Designing a nanobody against an Alteromonas BLUF domain-containing protein

The target is a BLUF domain-containing protein from Alteromonas: MFRLIYVSDVNQDLLDSDALASLLTKARKNNAELDLTGMLLCDYVNFFQVLEGDEQQVRKLFDVIKRDQRHTNVVIVAEESCSDRLFGQWRMGFSSLENVDKQDLSRLNAEEAKALAATYANFHEKS

The starting nanobody, numbered sequentially like the target, is: QVQLQESGGGLVQAGGSLRLSCAASGITISNSLMAWYRQTPGKQRERIAIIYGNGRTSYVDSVKGRFTISRDDAKNTMYLQMNSLIPEDTAVYYCNLLAISFDTTDKFWGRGTQVTVSS

The two are predicted to dock like this:
Amino acid sequence: MFRLIYVSDVNQDLLDSDALASLLTKARKNNAELDLTGMLLCDYVNFFQVLEGDEQQVRKLFDVIKRDQRHTNVVIVAEESCSDRLFGQWRMGFSSLENVDKQDLSRLNAEEAKALAATYANFHEKS
Amino acid sequence: QVQLQESGGGLVQAGGSLRLSCAASGITISNSLMAWYRQTPGKQRERIAIIYGNGRTSYVDSVKGRFTISRDDAKNTMYLQMNSLIPEDTAVYYCNLLAISFDTTDKFWGRGTQVTVSS
């Protein structure tokens, strides 16, 4: 199993309520078809996304994501082989919560990105 | 049922001010993306101001410095303060809300309120 984390710059001119709703609907459908799971954070300056699943499928989907006009400057911040999914209950979780440590998402290193992902996985974990 | 109800529109002289309100029921607005749109006859609906779940705001150039979007979570209401109004601001103003949870999204519109700015 493979996990990829990227950060990107939000294109605020293109990201309105219709665009965000469409993005989430499409991501959830695509992930269901490819047996992927993950999470998307957005503070409306950056996207931070975790994708989990088969490495070939994750990389194929990431190539599509890179070309999406709703963001720019797409940078992989972490890649890892993993035995378990962090977000296995969700096709794509979404949070615009600003208050899990007000971090600058564009400046995260790999260990910080993995820690942030784990924080959100624990926050939404069902008991 | 989720409902958005705009109020505060009306007739005002050029240079005057109005405050529009959008009261939400059936949903809490504190974590929602909300926006004001306006539409004049014969033109496409224009998004003029956004307030994001984190409180950040954005404006189109034509209203920047004159209009202020805000919200009061305790009253479950978003506002648009419109100052230095000009006849070109005459339009129907609409409230928009995108409700986002971890695994769902839903979009809602108000019915609109007329603003008319006379010279």
């Amino acid at each position: 199993m493979f996990r990829l984390i990227y950060v990107s710059d939000v294109n605020q001119d293109l990201l309105d309520s219709d665009a965000l709703a469409s993005l989430l609907t499409k991501a959830r459908k695509n992930n269901a078809e490819l047996d992927l799971t993950g999470m998307l954070l957005c503070d409306y300056v950056n996207f931070f996304q975790v994708l989990e699943g088969d490495e070939q499928q994750v990389r194929k989907l990431f190539d599509v994501i890179k070309r999406d006009q709703r963001h720019t400057n797409v940078v992989i911040v972490a890649e890892e082989s993993c035995s378990d999914r962090l977000f296995g209950q969700w096709r794509m979780g979404f949070s615009s919560l600003e208050n899990v440590d007000k971090q600058d998402l564009s400046r995260l290193n790999a260990e910080e990105a993995k820690a942030l992902a784990a924080t959100y996985a624990n926050f939404h974990e069902k008991s | 049922q989720v409902q958005l109800q705009e109020s505060g529109g009306g007739l005002v002289q050029a240079g005057g001010s109005l405050r529009l309100s959008c009261a939400a029921s059936g949903i809490t607005i504190s974590n929602s993306l909300m926006a004001w749109y306006r539409q004049t006859p014969g033109k496409q609906r224009e998004r003029i101001a956004i307030i994001y779940g984190n409180g950040r705001t954005s404006y189109v150039d034509s209203v920047k410095g004159r209009f202020t979007i805000s919200r009061d979570d305790a009253k479950n209401t978003m506002y648009l303060q419109m100052n230095s109004l000009i006849p070109e601001d005459t339009a129907v103003y609409y409230c928009n809300l995108l409700a986002i949870s971890f695994d769902t999204t839903d979009k809602f519109w108000g019915r609109g309120t007329q603003v008319t700015v006379s010279s």

Every structure here, and every gain, loss or tie in binding, is a computational estimate rather than a measurement.

Candidate 1. The starting nanobody has no reliable placement on the target, so its contacts are unknown. If built with Y52F in CDR2 and T105I and K107L in CDR3, would it bind better? Prediction: Most likely, yes, and this becomes the baseline. F52 rests against target L15, C42 and Y44. I105 lies along the target's helical A21, L24, T25 and R28, and L107 meets its S17, D18 and A21. All three changes remove polar groups, which may suit these partly nonpolar surfaces, but their contributions cannot be separated.

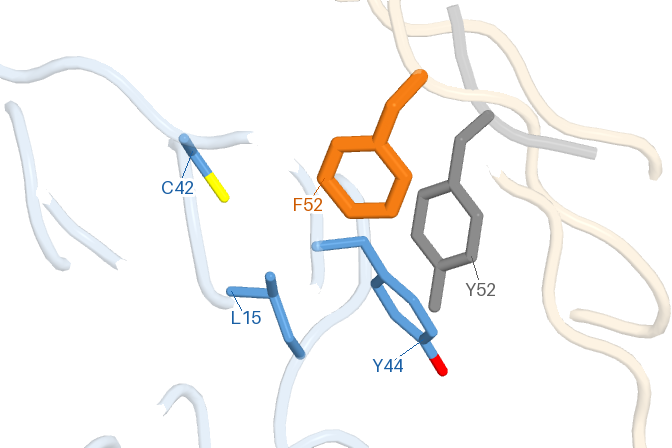
Y52F beside target L15, C42 and Y44, with the old side chain gray, the new one orange and target residues blue. Only one of the repeated predictions is pictured each time, with dashes for its possible hydrogen bonds; only those that persist from model to model count as bonds in the text.

Candidate 2. Binder F52 touches target L15, C42 and Y44. How does predicted affinity respond to F52L? Prediction: It falls sharply, and the baseline stays. No dependable binding pose remains. Leucine is also hydrophobic, so the site probably needs the size and flat shape of the phenyl ring.

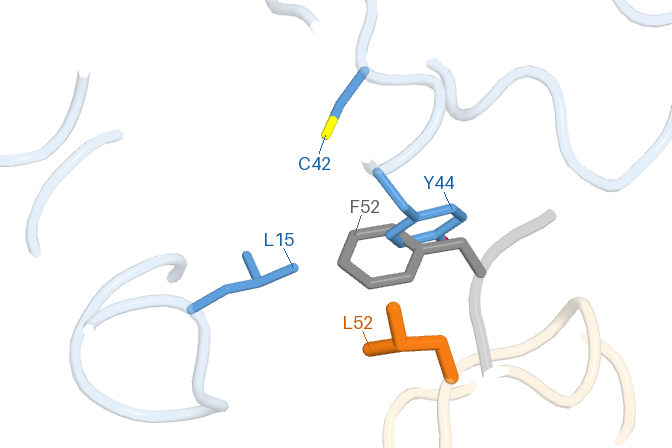
F52L with target L15, C42 and Y44.

Candidate 3. In CDR3, binder F102 leans on target Q89 and W90. What is the expected binding outcome of F102A? Prediction: Probably improved binding, and the change is kept. A102 still reaches target W90 but no longer Q89. The ring may have been more bulk than this spot comfortably holds.

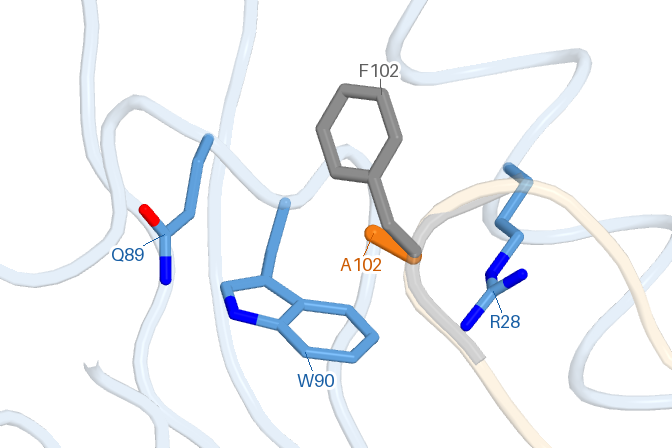
F102A with target R28, Q89 and W90.

Candidate 4. Binder N54 in CDR2 contacts target L97, A102 contacts target W90, and neighboring D103 grazes target R28. Are N54S, A102P and D103R together harmful or helpful? Prediction: Neither; they are roughly neutral and are not kept. S54 hydrogen-bonds to the target's L97 backbone and touches its E98. P102 meets target W90 and S127, with a backbone hydrogen bond to target R28, which R103 only brushes. These gains may be offset elsewhere, as binder F52 loses target S96 and binder R56 loses its bond to the target's D43 backbone.

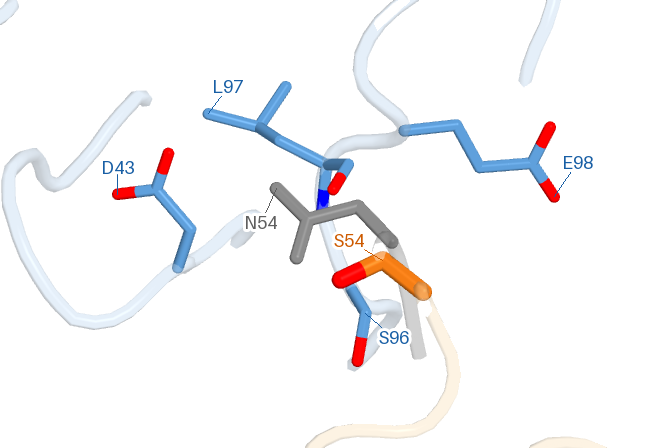
N54S with target D43, S96, L97 and E98.

Candidate 5. Binder F52 sits against target L15, C42, Y44 and S96. In CDR3, the S101 backbone hydrogen-bonds to target R28, and L107 touches target S17 and A21. Do F52Y, S101L and L107A together gain affinity? Prediction: No, they greatly reduce it and are dropped. The nanobody can no longer be placed reliably. Burying a hydroxyl at 52 or shortening 107 could be costly, but neither is tested alone.

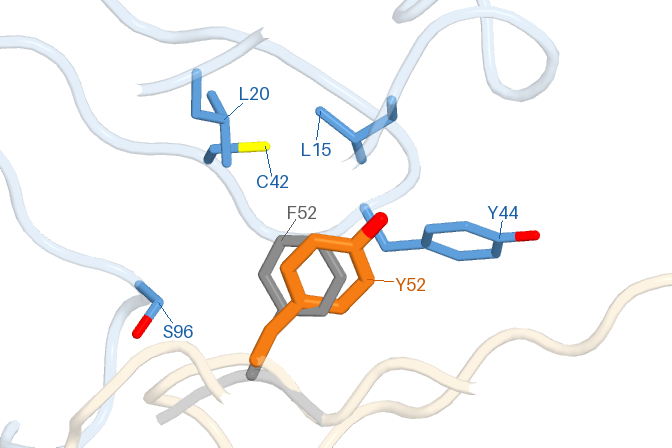
F52Y laid onto the earlier design's pose, with target L15, L20, C42, Y44 and S96.

Candidate 6. Binder F52 and L107 have those same partners, and N54 touches target L97. Would a variant with F52H, N54Y and L107R outbind the baseline? Prediction: Probably not; it would fall far short, so the baseline stands. Its position on the target is uncertain. Two hydrophobic contact residues become polar while 54 grows bulkier, and any of these could be responsible.

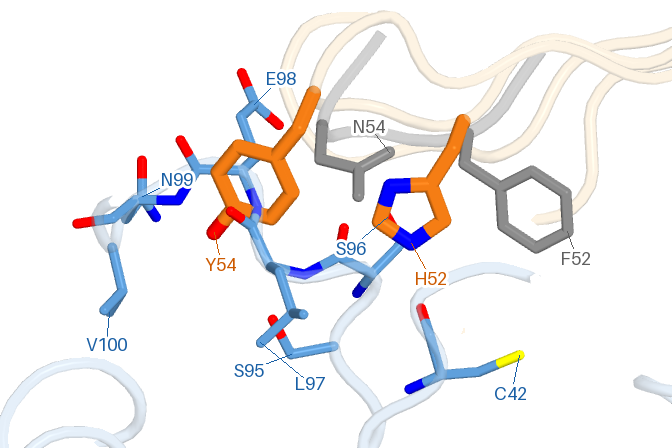
N54Y and F52H laid onto the earlier design's pose, with target C42, S95, S96, L97, E98, N99 and V100.

Candidate 7. Binder A35 in CDR1 skims target S17, S58 in CDR2 touches and hydrogen-bonds to target Y44, and L107 meets target S17 and A21. What happens to predicted affinity with A35R, S58Y and L107I? Prediction: It drops steeply, and the changes are discarded. No convincing complex forms. Large side chains at 35 and 58 may crowd the interface, so the subtler change at 107 cannot be judged.

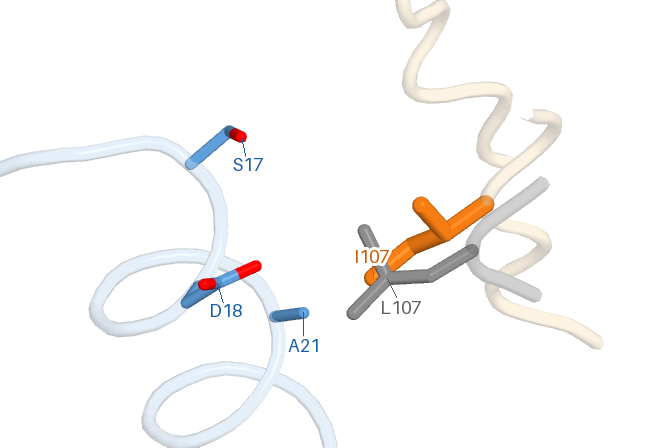
L107I with target S17, D18 and A21.

Candidate 8. At the base of CDR3, binder N96 hydrogen-bonds to target S17. What binding outcome is expected from N96Y? Prediction: Probably much diminished binding, so N96 stays. The model finds no trustworthy pose. Tyrosine likely cannot reproduce the short amide's hydrogen bond and may not fit in its space.

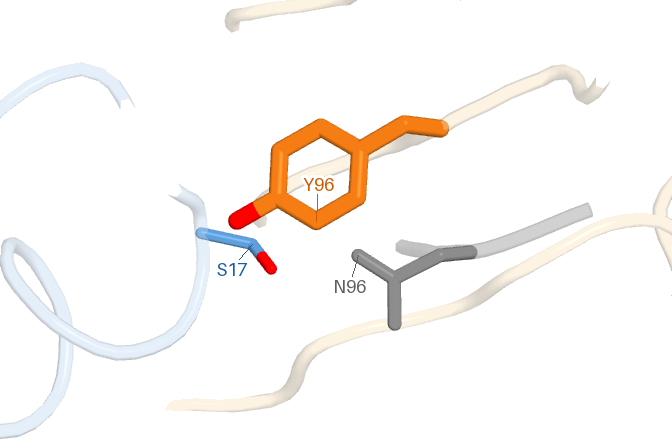
N96Y with target S17.

Candidate 9. Binder L33 in CDR1 lightly touches target S17 and L20. F52 contacts target L15, C42, Y44 and S96, while S58 and N96 hydrogen-bond to target Y44 and S17, respectively. Do L33Y, F52Y, S58L and N96W help or harm the complex? Prediction: They are very harmful and are left behind. No stable placement emerges. Tryptophan may repeat tyrosine's problem at 96, though all four side chains grow and no single cause is established.

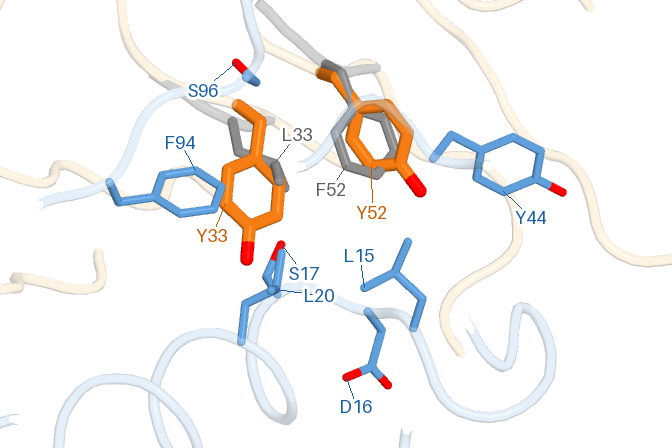
F52Y and L33Y laid onto the earlier design's pose, with target L15, D16, S17, L20, Y44, F94 and S96.

Candidate 10. In CDR3, binder I100 nestles against L24 on the target's helix and F94 on its strand. Is I100L a gain-of-affinity change? Prediction: No, it reduces affinity and is not adopted. L100 keeps both partners, binder R56 gains contact with target Y44, and the binder's T104 backbone bonds to target R28. These contacts do not explain the loss. Branching next to the backbone, which leucine lacks, may help shape the loop.

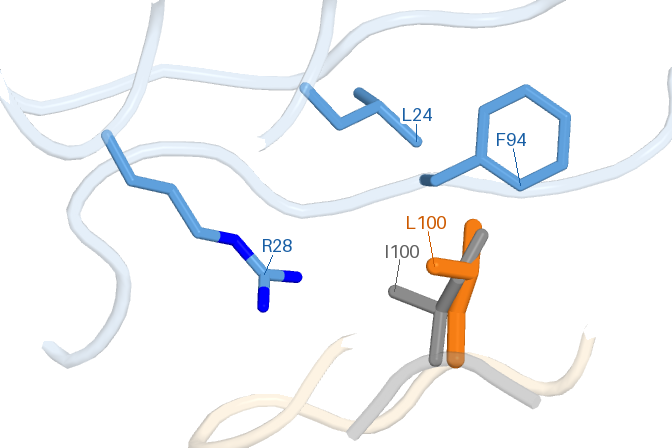
I100L with target L24, R28 and F94.

Candidate 11. Binder L107 lies against target S17 and A21. Would an L107F variant bind better than the baseline? Prediction: Probably not; it would be far weaker, so leucine remains. The pose becomes unreliable. A rigid ring is probably too large or the wrong shape for this part of the helix.

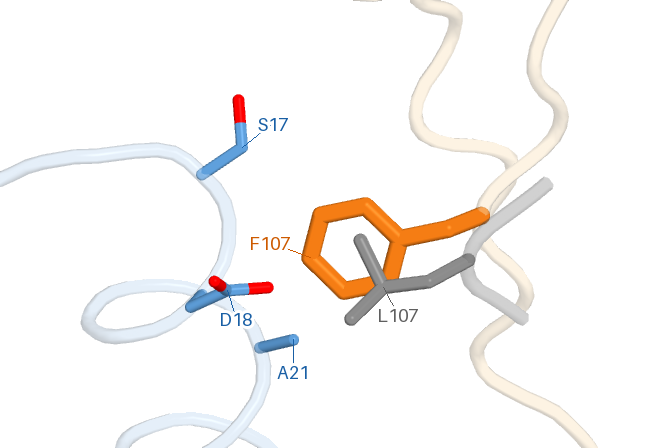
L107F with target S17, D18 and A21.

Candidate 12. In CDR1, binder S30 has no lasting target contact and N31 grazes target E98. I105 spans target A21, L24, T25 and R28, and L107 meets target S17 and A21. How does predicted affinity change with S30I, N31H, I105V and L107H? Prediction: It falls a long way, and the baseline is retained. No credible arrangement is found. Poorer packing on the helix is plausible, but the CDR1 changes could also contribute.

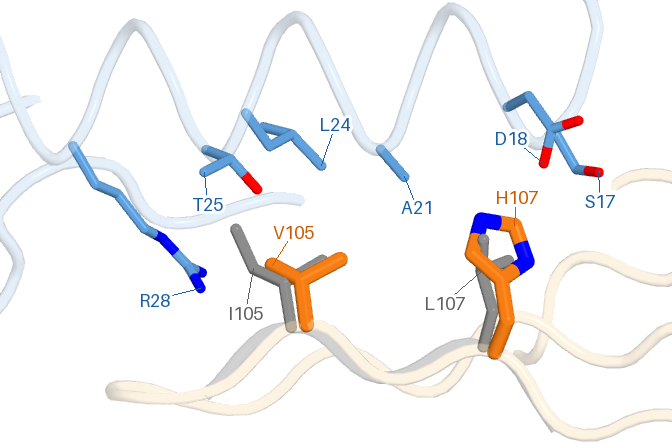
I105V and L107H with target S17, D18, A21, L24, T25 and R28.

Candidate 13. Binder I100 contacts target L24 and F94. What is the expected effect of I100V? Prediction: Probably improved binding, making this the baseline. V100 keeps target F94 and gives up L24, while binder F52 gains target D43. Valine retains the branching that leucine lacked, and its smaller size may let the partners settle together more easily.

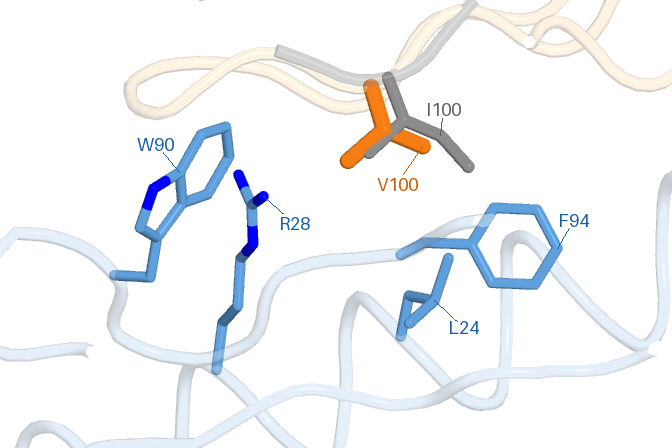
I100V with target L24, R28, W90 and F94.

Candidate 14. In CDR2, binder N54 touches target L97, G55 has no steady partner, and R56 touches target D43. The binder's S101 backbone bonds to target R28. Are N54K, G55H, R56N and S101T together harmful or helpful? Prediction: Very helpful, and all are carried forward. The K54 backbone hydrogen-bonds to target E98, which H55 brushes. N56 keeps target D43 and adds hydrogen bonds to target S96 and the L97 backbone, while T101 preserves the R28 bond. Binder Y37 gains a bond to target S17, I50 reaches target Y44, and R47 switches from the target's L15 backbone to that of Q12. Binder F52 loses target D43, and G53 its bond to target S96. A better polar fit along the target's S96 to E98 may explain the gain, though no one change can be credited.

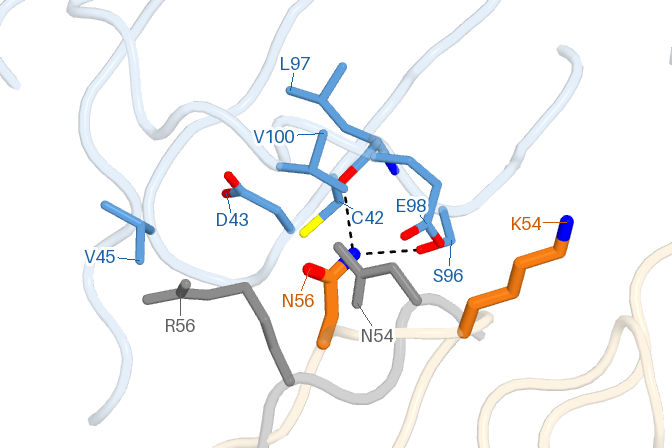
R56N and N54K with target C42, D43, V45, S96, L97, E98 and V100.

Candidate 15. Binder H55 grazes target E98, N56 touches target D43 and bonds to S96 and L97, and L107 contacts target S17, D18 and A21. Do H55S, N56K and L107K together gain affinity? Prediction: No, they reduce it greatly and are rejected. S55 has no steady contact, and K56 keeps only target D43. K107 loses target S17 but retains A21 and forms a salt bridge with D18. Binder R47 regains its bond to the target's L15 backbone, while binder F52, S58 and A102 lose bonds to target S96, Q12 and R28, respectively. An exposed salt bridge probably cannot repay so much lost hydrogen bonding.

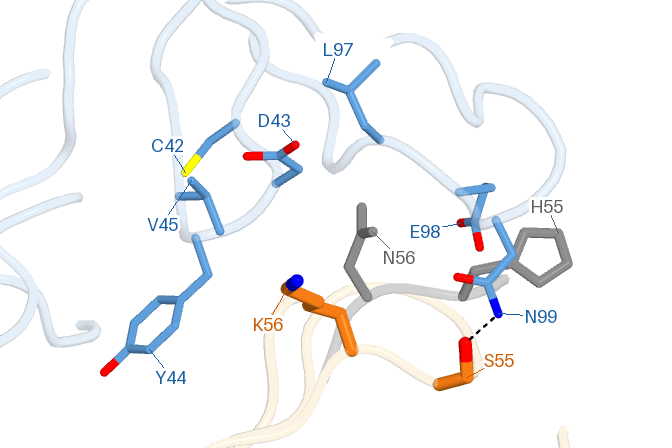
N56K and H55S with target C42, D43, Y44, V45, L97, E98 and N99.

The best design overall is candidate 14, predicted to bind far better than the start and with a confidently modelled interface: QVQLQESGGGLVQAGGSLRLSCAASGITISNSLMAWYRQTPGKQRERIAIIFGKHNTSYVDSVKGRFTISRDDAKNTMYLQMNSLIPEDTAVYYCNLLAVTADTIDLFWGRGTQVTVSS

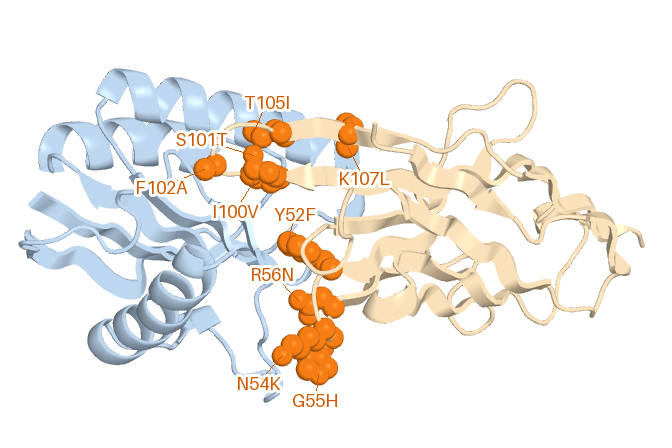
The final complex, with the target pale blue, the binder pale orange and side chains that differ from the start as orange spheres.

Against this target, the predictions favor closely fitted hydrophobic side chains bordered by hydrogen bonds. Binder position 52 favors phenylalanine against target C42 and F94 to S96. The target's helix is covered by aliphatic L98, I105 and L107 from the binder, with the small, branched V100 against target F94 and A102 beside target W90. Short polar binder residues suit the edges: N96 for target S17, N56 for target S96 and L97, and S58 for target Q12 and Y44. The binder's backbone at 101 and 102 holds target R28.

The predictions argue against leucine at binder positions 52 and 100, and against aromatic bulk at 96, 102 and 107. Polar rings at 52, charges at 107 and larger residues at 58 also accompany weaker predicted binding, although they appear only alongside other changes.